Client: What is the starting design, and how does it sit?

Consultant: It is a nanobody against a Uma2 family endonuclease from an unclassified Okeania, possibly just one domain of it.

Target: MNSQSIKLVIEVVSSNWSDDYALKLDAYEIMGIKEYWIVDYLGLGGRKFIGYPKQPTFTVNILENGEYKSTQFKDKQLIQSSIFPELKLTVEQIFLAE

Starting nanobody: DVQLVESGGGLVQPGGSLRLSCAASGRSISRDIVGWFRQAPGKEREFVVAIFLGIPLNDAVSLEGRFTISRDNAKNTVYLQINSLRPEDTAVYYCASSASSIHIFDRGGTDYDYWGQGTLVTVSS

In silico complex, binder last:
């Protein structure tokens, strides 16, 4: 199948972080969006969403059987994505390269 | 507002290369998703490749090595390097950017807020 038909949504977290981790996650899941990335480069998300201590966090949500399976990446962890299986970048490399 | 201006198009021979530029003014696009689209005569506009925070956003077909996207934040500019040009690459190439609130990797580019005027690439036989 042509991978160009695959849908990806990326949200960069701002002061309204709760929508990104809750309402938008639910909405995109219902819409069947294959992957949803939450890019929290300042660590603004609430503790229950990005953990403690708060730090820059890259969240990849992958749709499996109608449900998102969420994985968070931090520090030197390599980001993993089903759409980009050859991606070899750590969270630090992405956030510090900018 | 941001204004995007593409350049670098032209007439090239099959097998040749071009580097397209997308220069932005008005504000920084360093945190935007910036994408390249193309539209051949009589066809719908189609997605080529995008970049976000140094991550190339392309499918497996684009990874066959002909299209490489890069960014120079100091010049507020995004580049598309096109190698091994083929007649089917003939199209008007557009760059587009999306503000950071919602970004979609889709073929129609419906979530991109700002678009350039395009630069024509013609690959002759």
């Amino acid at each position: 199948m042509n991978s160009q038909s695959i849908k990806l949504v990326i949200e960069v977290v701002s002061s309204n972080w709760s929508d990104d981790y809750a309402l938008k996650l639910d909405a995109y899941e219902i819409m069947g969006i294959k992957e949803y990335w939450i890019v929290d480069y300042l660590g603004l998300g609430g503790r229950k969403f990005i953990g403690y201590p708060k730090q820059p966090t890259f969240t990849v949500n992958i749709l499996e059987n109608g449900e998102y399976k969420s994985t968070q990446f931090k520090d030197k962890q390599l980001i993993q994505s089903s759409i980009f299986p050859e991606l070899k970048l750590t969270v630090e490399q992405i956030f510090l390269a900018e | 507002d941001v204004q995007l201006v593409e350049s670098g198009g032209g007439l090239v021979q099959p097998g040749g290369s071009l580097r397209l530029s997308c220069a932005a003014s008005g504000r920084s696009i360093s945190r935007d998703i910036v994408g390249w689209f193309r539209q051949a005569p009589g066809k719908e506009r189609e997605f080529v490749v995008a970049i976000f925070l140094g991550i190339p956003l392309n499918d497996a077909v684009s990874l066959e090595g002909r299209f490489t996207i890069s960014r120079d934040n100091a010049k507020n500019t995004v580049y598309l390097q096109i190698n091994s040009l083929r007649p089917e690459d003939t199209a008007v190439y557009y760059c587009a950017s999306s503000a950071s609130s919602i970004h979609i990797f889709d073929r129609g580019g419906t979530d991109y807020d700002y678009w350039g005027q395009g630069t024509l690439v013609t690959v002759s036989s």

Numbering runs sequentially along each chain, not by an antibody scheme. All structures and outcomes here are computed, not measured.

The nanobody's CDR3 lies along a target strand, with backbone hydrogen bonds from H103 to target I10 and from F105 to target L8. In CDR2, F52, L53, I55 and L57 cover a hydrophobic target patch that includes V12, W37, F58 and I94. From CDR1, R31 meets target Y41 and I33 meets target I10.

Client: What does I55Y+S100R do?

Consultant: Computed binding goes down, so the starting design remains the parent, the best so far. In CDR2, tyrosine trades isoleucine's contacts with target W37, F58 and I94 for target F84 and L87. In CDR3, R100 gains a backbone hydrogen bond to target V12 but brings positive charge near target K24. Either poorer fit or repulsion could be responsible.

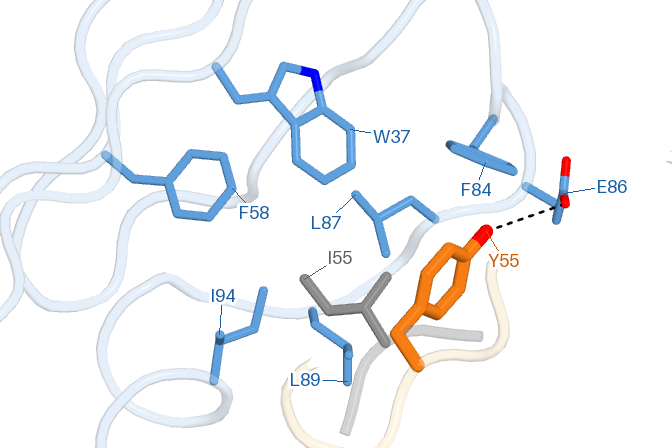
Binder I55Y near target W37, F58, F84 and I94, with the old side chain gray, the new one orange and target residues blue. Here and below, any dashes link polar atoms that lie close in one sampled model; some don't hold up in repeat predictions, and the text doesn't count them.

Client: And F52P+R107I?

Consultant: Computed binding falls sharply, and no reliable pose emerges. F52 in the parent's CDR2 rests against target I10, V12 and V39, whereas R107 in CDR3 only grazes target S5. Swapping the aromatic ring for backbone-constraining proline seems the likelier cause.

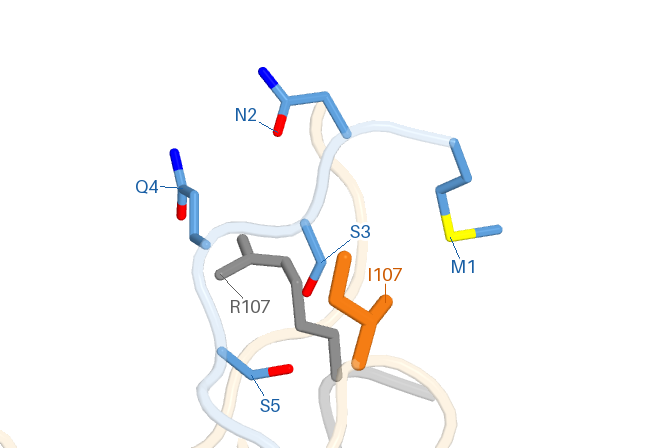
Binder R107I beside target M1 through S5.

Client: What about I102T+F105L, both in CDR3?

Consultant: Computed binding goes up, and this mutant becomes the parent. Threonine keeps isoleucine's packing against target E11 and adds a hydrogen bond, plausibly a better match for a carboxylate. L105 preserves phenylalanine's backbone bond and packing with target L8. The credit cannot be divided between them.

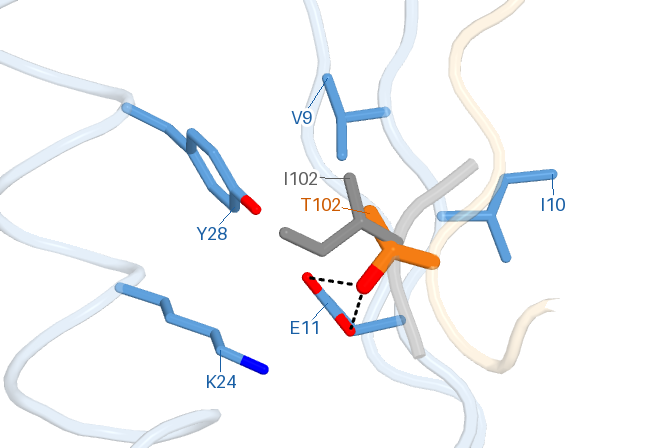
Binder I102T near target E11, K24 and Y28.

Client: How does F52W+N58L fare in CDR2?

Consultant: It lowers computed binding. Tryptophan covers the same target I10, V12 and V39 as phenylalanine, and binder position 58 just skims target F84 either way. Binder R31 and N73 lose contacts while L105 and D106 gain some, so the contacts give no clear explanation.

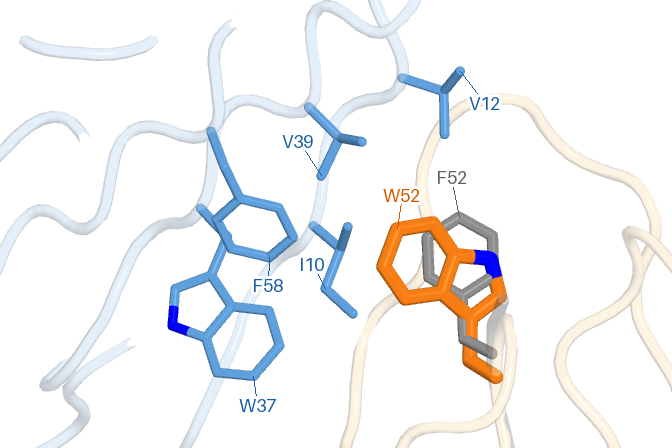
Binder F52W among target I10, V12 and V39.

Client: What happens with I55R+I104V?

Consultant: There is a large drop in computed binding, with no dependable pose. The parent's I55 nestles among target W37, F58, L87 and I94, where burying a charge would probably be costly. Valine also shortens the CDR3 side chain that touches target I6.

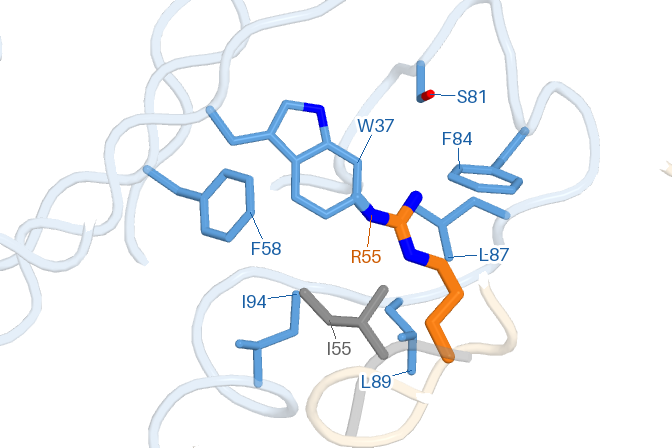
Binder I55R near target W37, F58, L87 and I94.

Client: And I55A+L57F?

Consultant: Down goes computed binding. Of isoleucine's partners, alanine reaches only target I94. Nearby, F57 retains leucine's contacts with target W37 and F84 and adds target L8, apparently too little to compensate. Binder R107 also approaches the like-charged target K7.

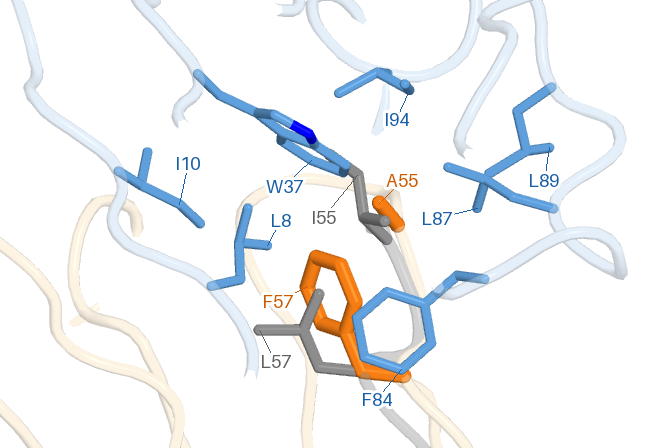
Binder I55A+L57F near target L8, W37, F84 and I94.

Client: What comes of I33L+N58R?

Consultant: Computed binding rises substantially, making this the new parent. Position 33 in CDR1 now has no lasting target contact with either side chain. R58 brushes target F84, as asparagine did, and also target E86, where opposite charges might help, though no salt bridge appears. Elsewhere, binder L105 gains a backbone bond to target K7 and packing on target F84, and binder D106 meets target I6. The benefit may be indirect.

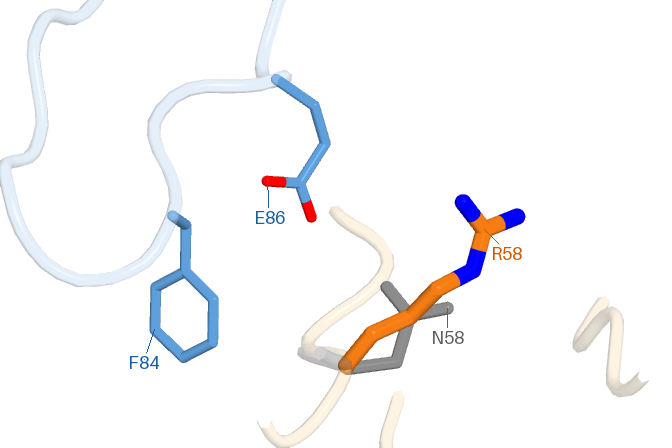
Binder N58R beside target F84 and E86.

Client: How about P56L+L105Q?

Consultant: This mutant takes computed binding down. Glutamine keeps the backbone bonds to target K7 and L8 but loses leucine's packing on target L8 and F84, suggesting that this spot prefers a nonpolar side chain. Position 56 in CDR2 is marginal to the interface either way, though removing proline could loosen the loop.

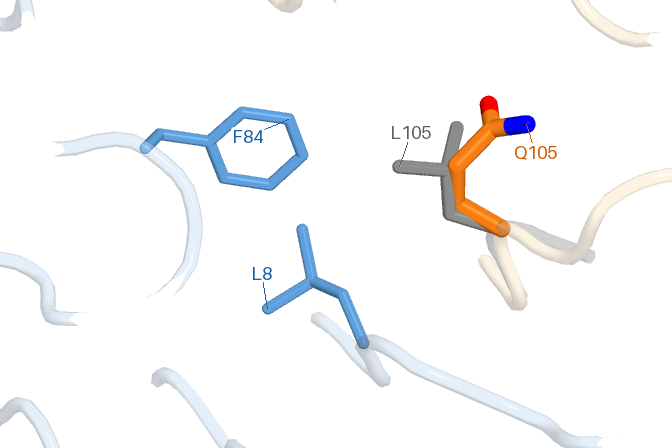
Binder L105Q beside target L8 and F84.

Client: What is the result of R31I+T102D?

Consultant: Computed binding goes down a long way. Aspartate replaces threonine's hydrogen bond to target E11 with a negative charge beside that acid, a likely source of repulsion. Position 31 in CDR1 makes only glancing contacts before and after. Binder L105 also loses its hold on target K7 and F84.

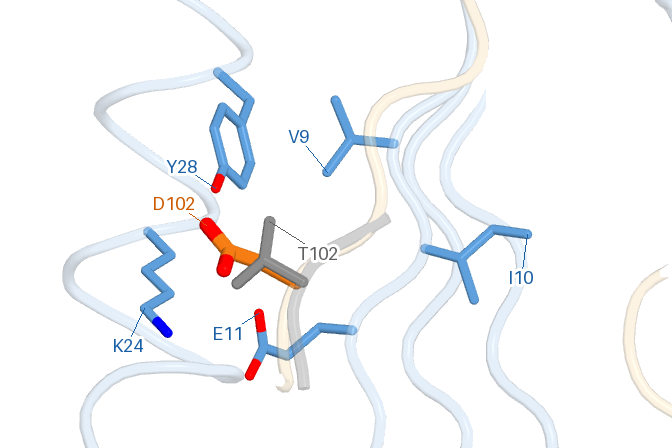
Binder T102D near target E11, K24 and Y28.

Client: And I104V+L105T?

Consultant: The pair sends computed binding steeply down. V104 still touches target I6. T105 keeps its contacts with target L8 and adds a hydrogen bond to its backbone, but loses the bond to target K7 and packing on target F84. Threonine may be too short and polar here.

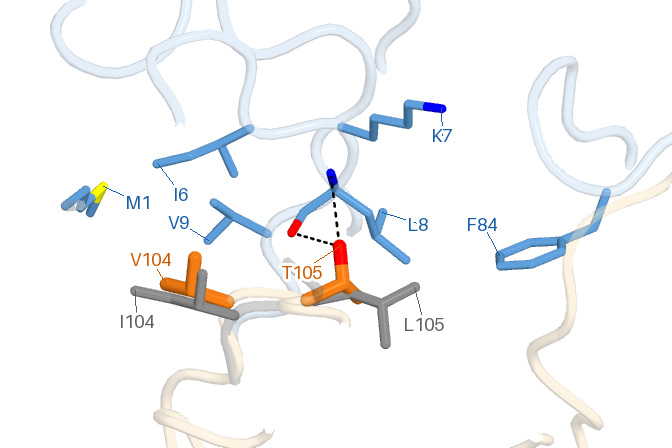
Binder I104V+L105T near target I6, K7, L8 and F84.

Client: What does F52H+L53H give?

Consultant: Computed binding is much lower, and the pose cannot be trusted. In the parent, these CDR2 residues cover target I10, V12, V39 and I94. Polar histidines presumably suit that greasy surface poorly.

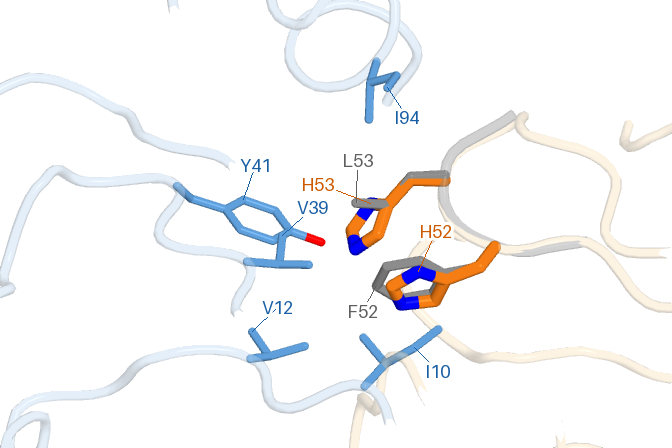
Binder F52H+L53H, laid onto the parent's pose, near target I10, V12, V39 and I94.

Client: What about S101N+D111G in CDR3?

Consultant: Computed binding climbs, and both replacements carry into the parent. Asparagine keeps serine's backbone bond to target V12 and also packs against that residue, which may explain the gain. Position 111 has no stable target contact before or after, but could influence the loop's shape.

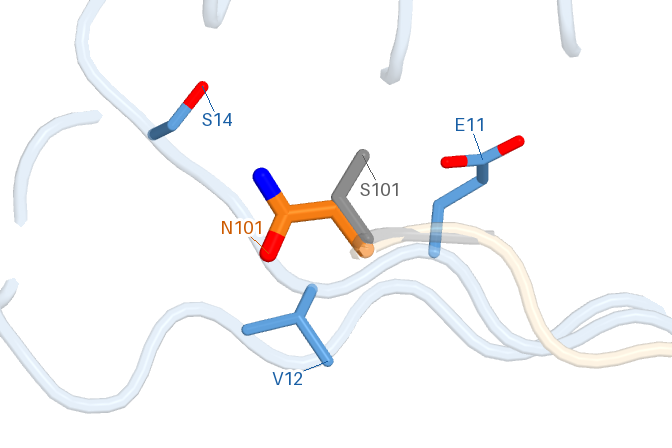
Binder S101N near target E11, V12 and S14.

Client: How does N101G+H103T do?

Consultant: It brings a large fall in computed binding. Glycine retains the backbone bond to target V12 but loses the packing, and its flexibility may unsettle the strand pairing. T103 keeps both of histidine's interactions with target I10, so its contacts reveal no penalty.

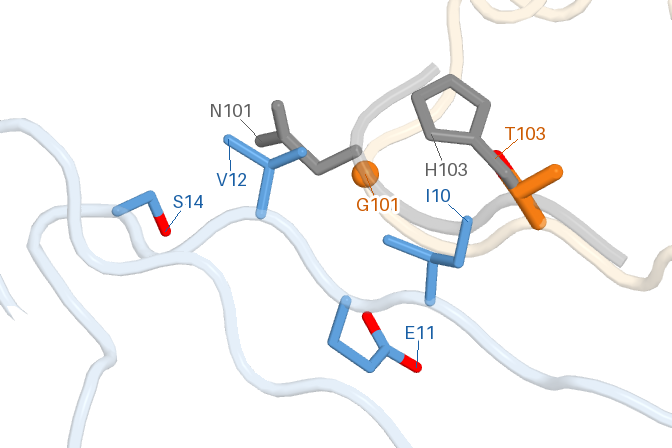
Binder N101G+H103T along target I10, E11, V12 and S14.

Client: And F52L+I55T?

Consultant: Computed binding drops markedly. Leucine still reaches target I10 and V12, but not V39. Threonine holds target L87 and I94 while giving up W37, F58 and L89. A new backbone bond from binder G54 to target I94 seems not to repay the thinner hydrophobic coverage.

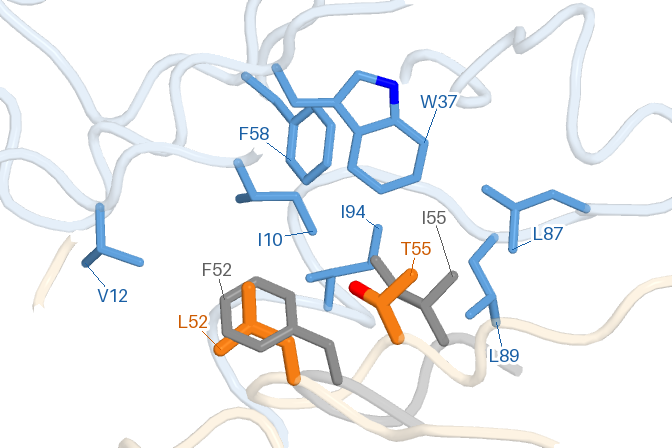
Binder F52L+I55T near target I10, V12, W37, F58 and I94.

Client: What happens with N101V+L105M?

Consultant: Computed binding goes far down. V101 loses target V12 and merely grazes target E11. M105 leaves target K7, L8 and F84 for target I6. The backbone bonds at both ends of the paired stretch vanish, suggesting that CDR3 has slipped along the strand.

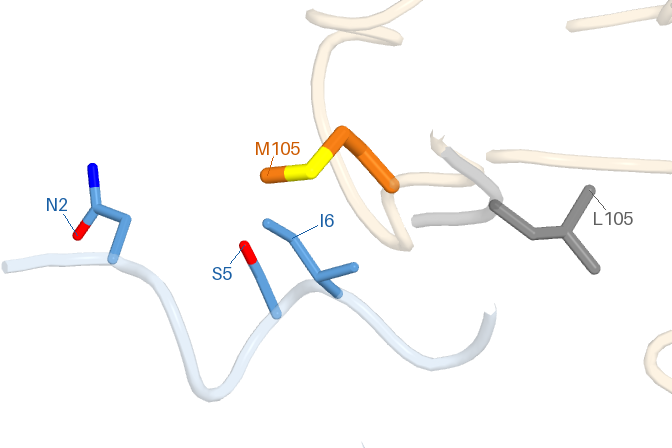
Binder L105M, with the parent laid onto the new pose, near target N2, S5 and I6.

Client: And S30G+N101V?

Consultant: A big decrease in computed binding results. In CDR1, glycine gives up only a faint touch on target E98. V101 keeps the backbone bond to target V12 this time but lacks asparagine's packing, and binder H103 and L105 each lose a contact. Both valine mutants fare poorly, which points to position 101 without proving it.

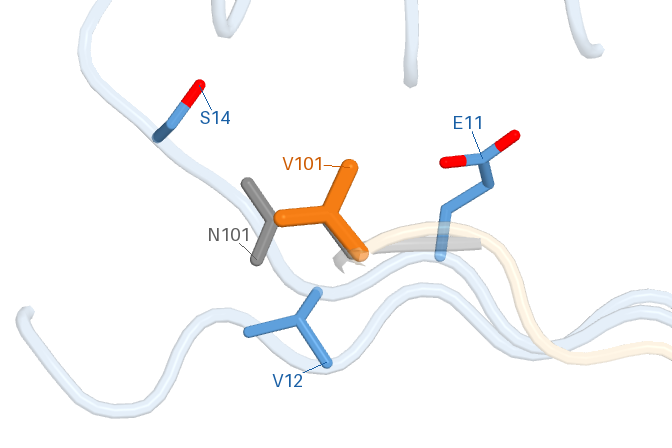
Binder N101V near target E11, V12 and S14.

Client: Which design is best overall?

Consultant: The one carrying I33L+N58R+S101N+I102T+F105L+D111G. Its computed binding is far above the starting design's, and its predicted interface is confident, including a salt bridge from binder D59 to target K7.

Final nanobody: DVQLVESGGGLVQPGGSLRLSCAASGRSISRDLVGWFRQAPGKEREFVVAIFLGIPLRDAVSLEGRFTISRDNAKNTVYLQINSLRPEDTAVYYCASSASNTHILDRGGTGYDYWGQGTLVTVSS

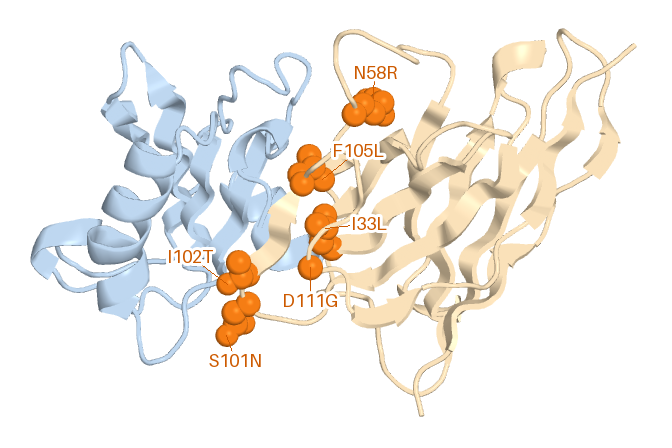
The final complex, target pale blue and binder pale orange, with side chains that differ from the start as orange spheres.

Client: So what does this target want from a binder?

Consultant: The predictions favor two features, though paired replacements leave individual preferences inferred. One is a CDR3 paired along the target strand, with backbone bonds from binder positions 101, 103 and 105 to target V12, I10, L8 and K7. They favor asparagine at 101, a neutral hydrogen-bond donor such as threonine at 102 facing target E11, isoleucine at 104 against target I6, and leucine at 105 against target L8 and F84.

The other is a well-fitted hydrophobic CDR2: F52 on target I10, V12 and V39, L53 on target I94, I55 among target W37, F58, L87, L89 and I94, and L57 on target W37 and F84. Leucine at binder position 33 and arginine at 58 are favored together, for unclear reasons.

The predictions argue against polar, smaller or bulkier residues at binder positions 52 and 55, glycine or valine at 101, and glutamine, threonine or methionine at 105. They also discourage placing an acid beside target E11 or a positive charge beside target K24.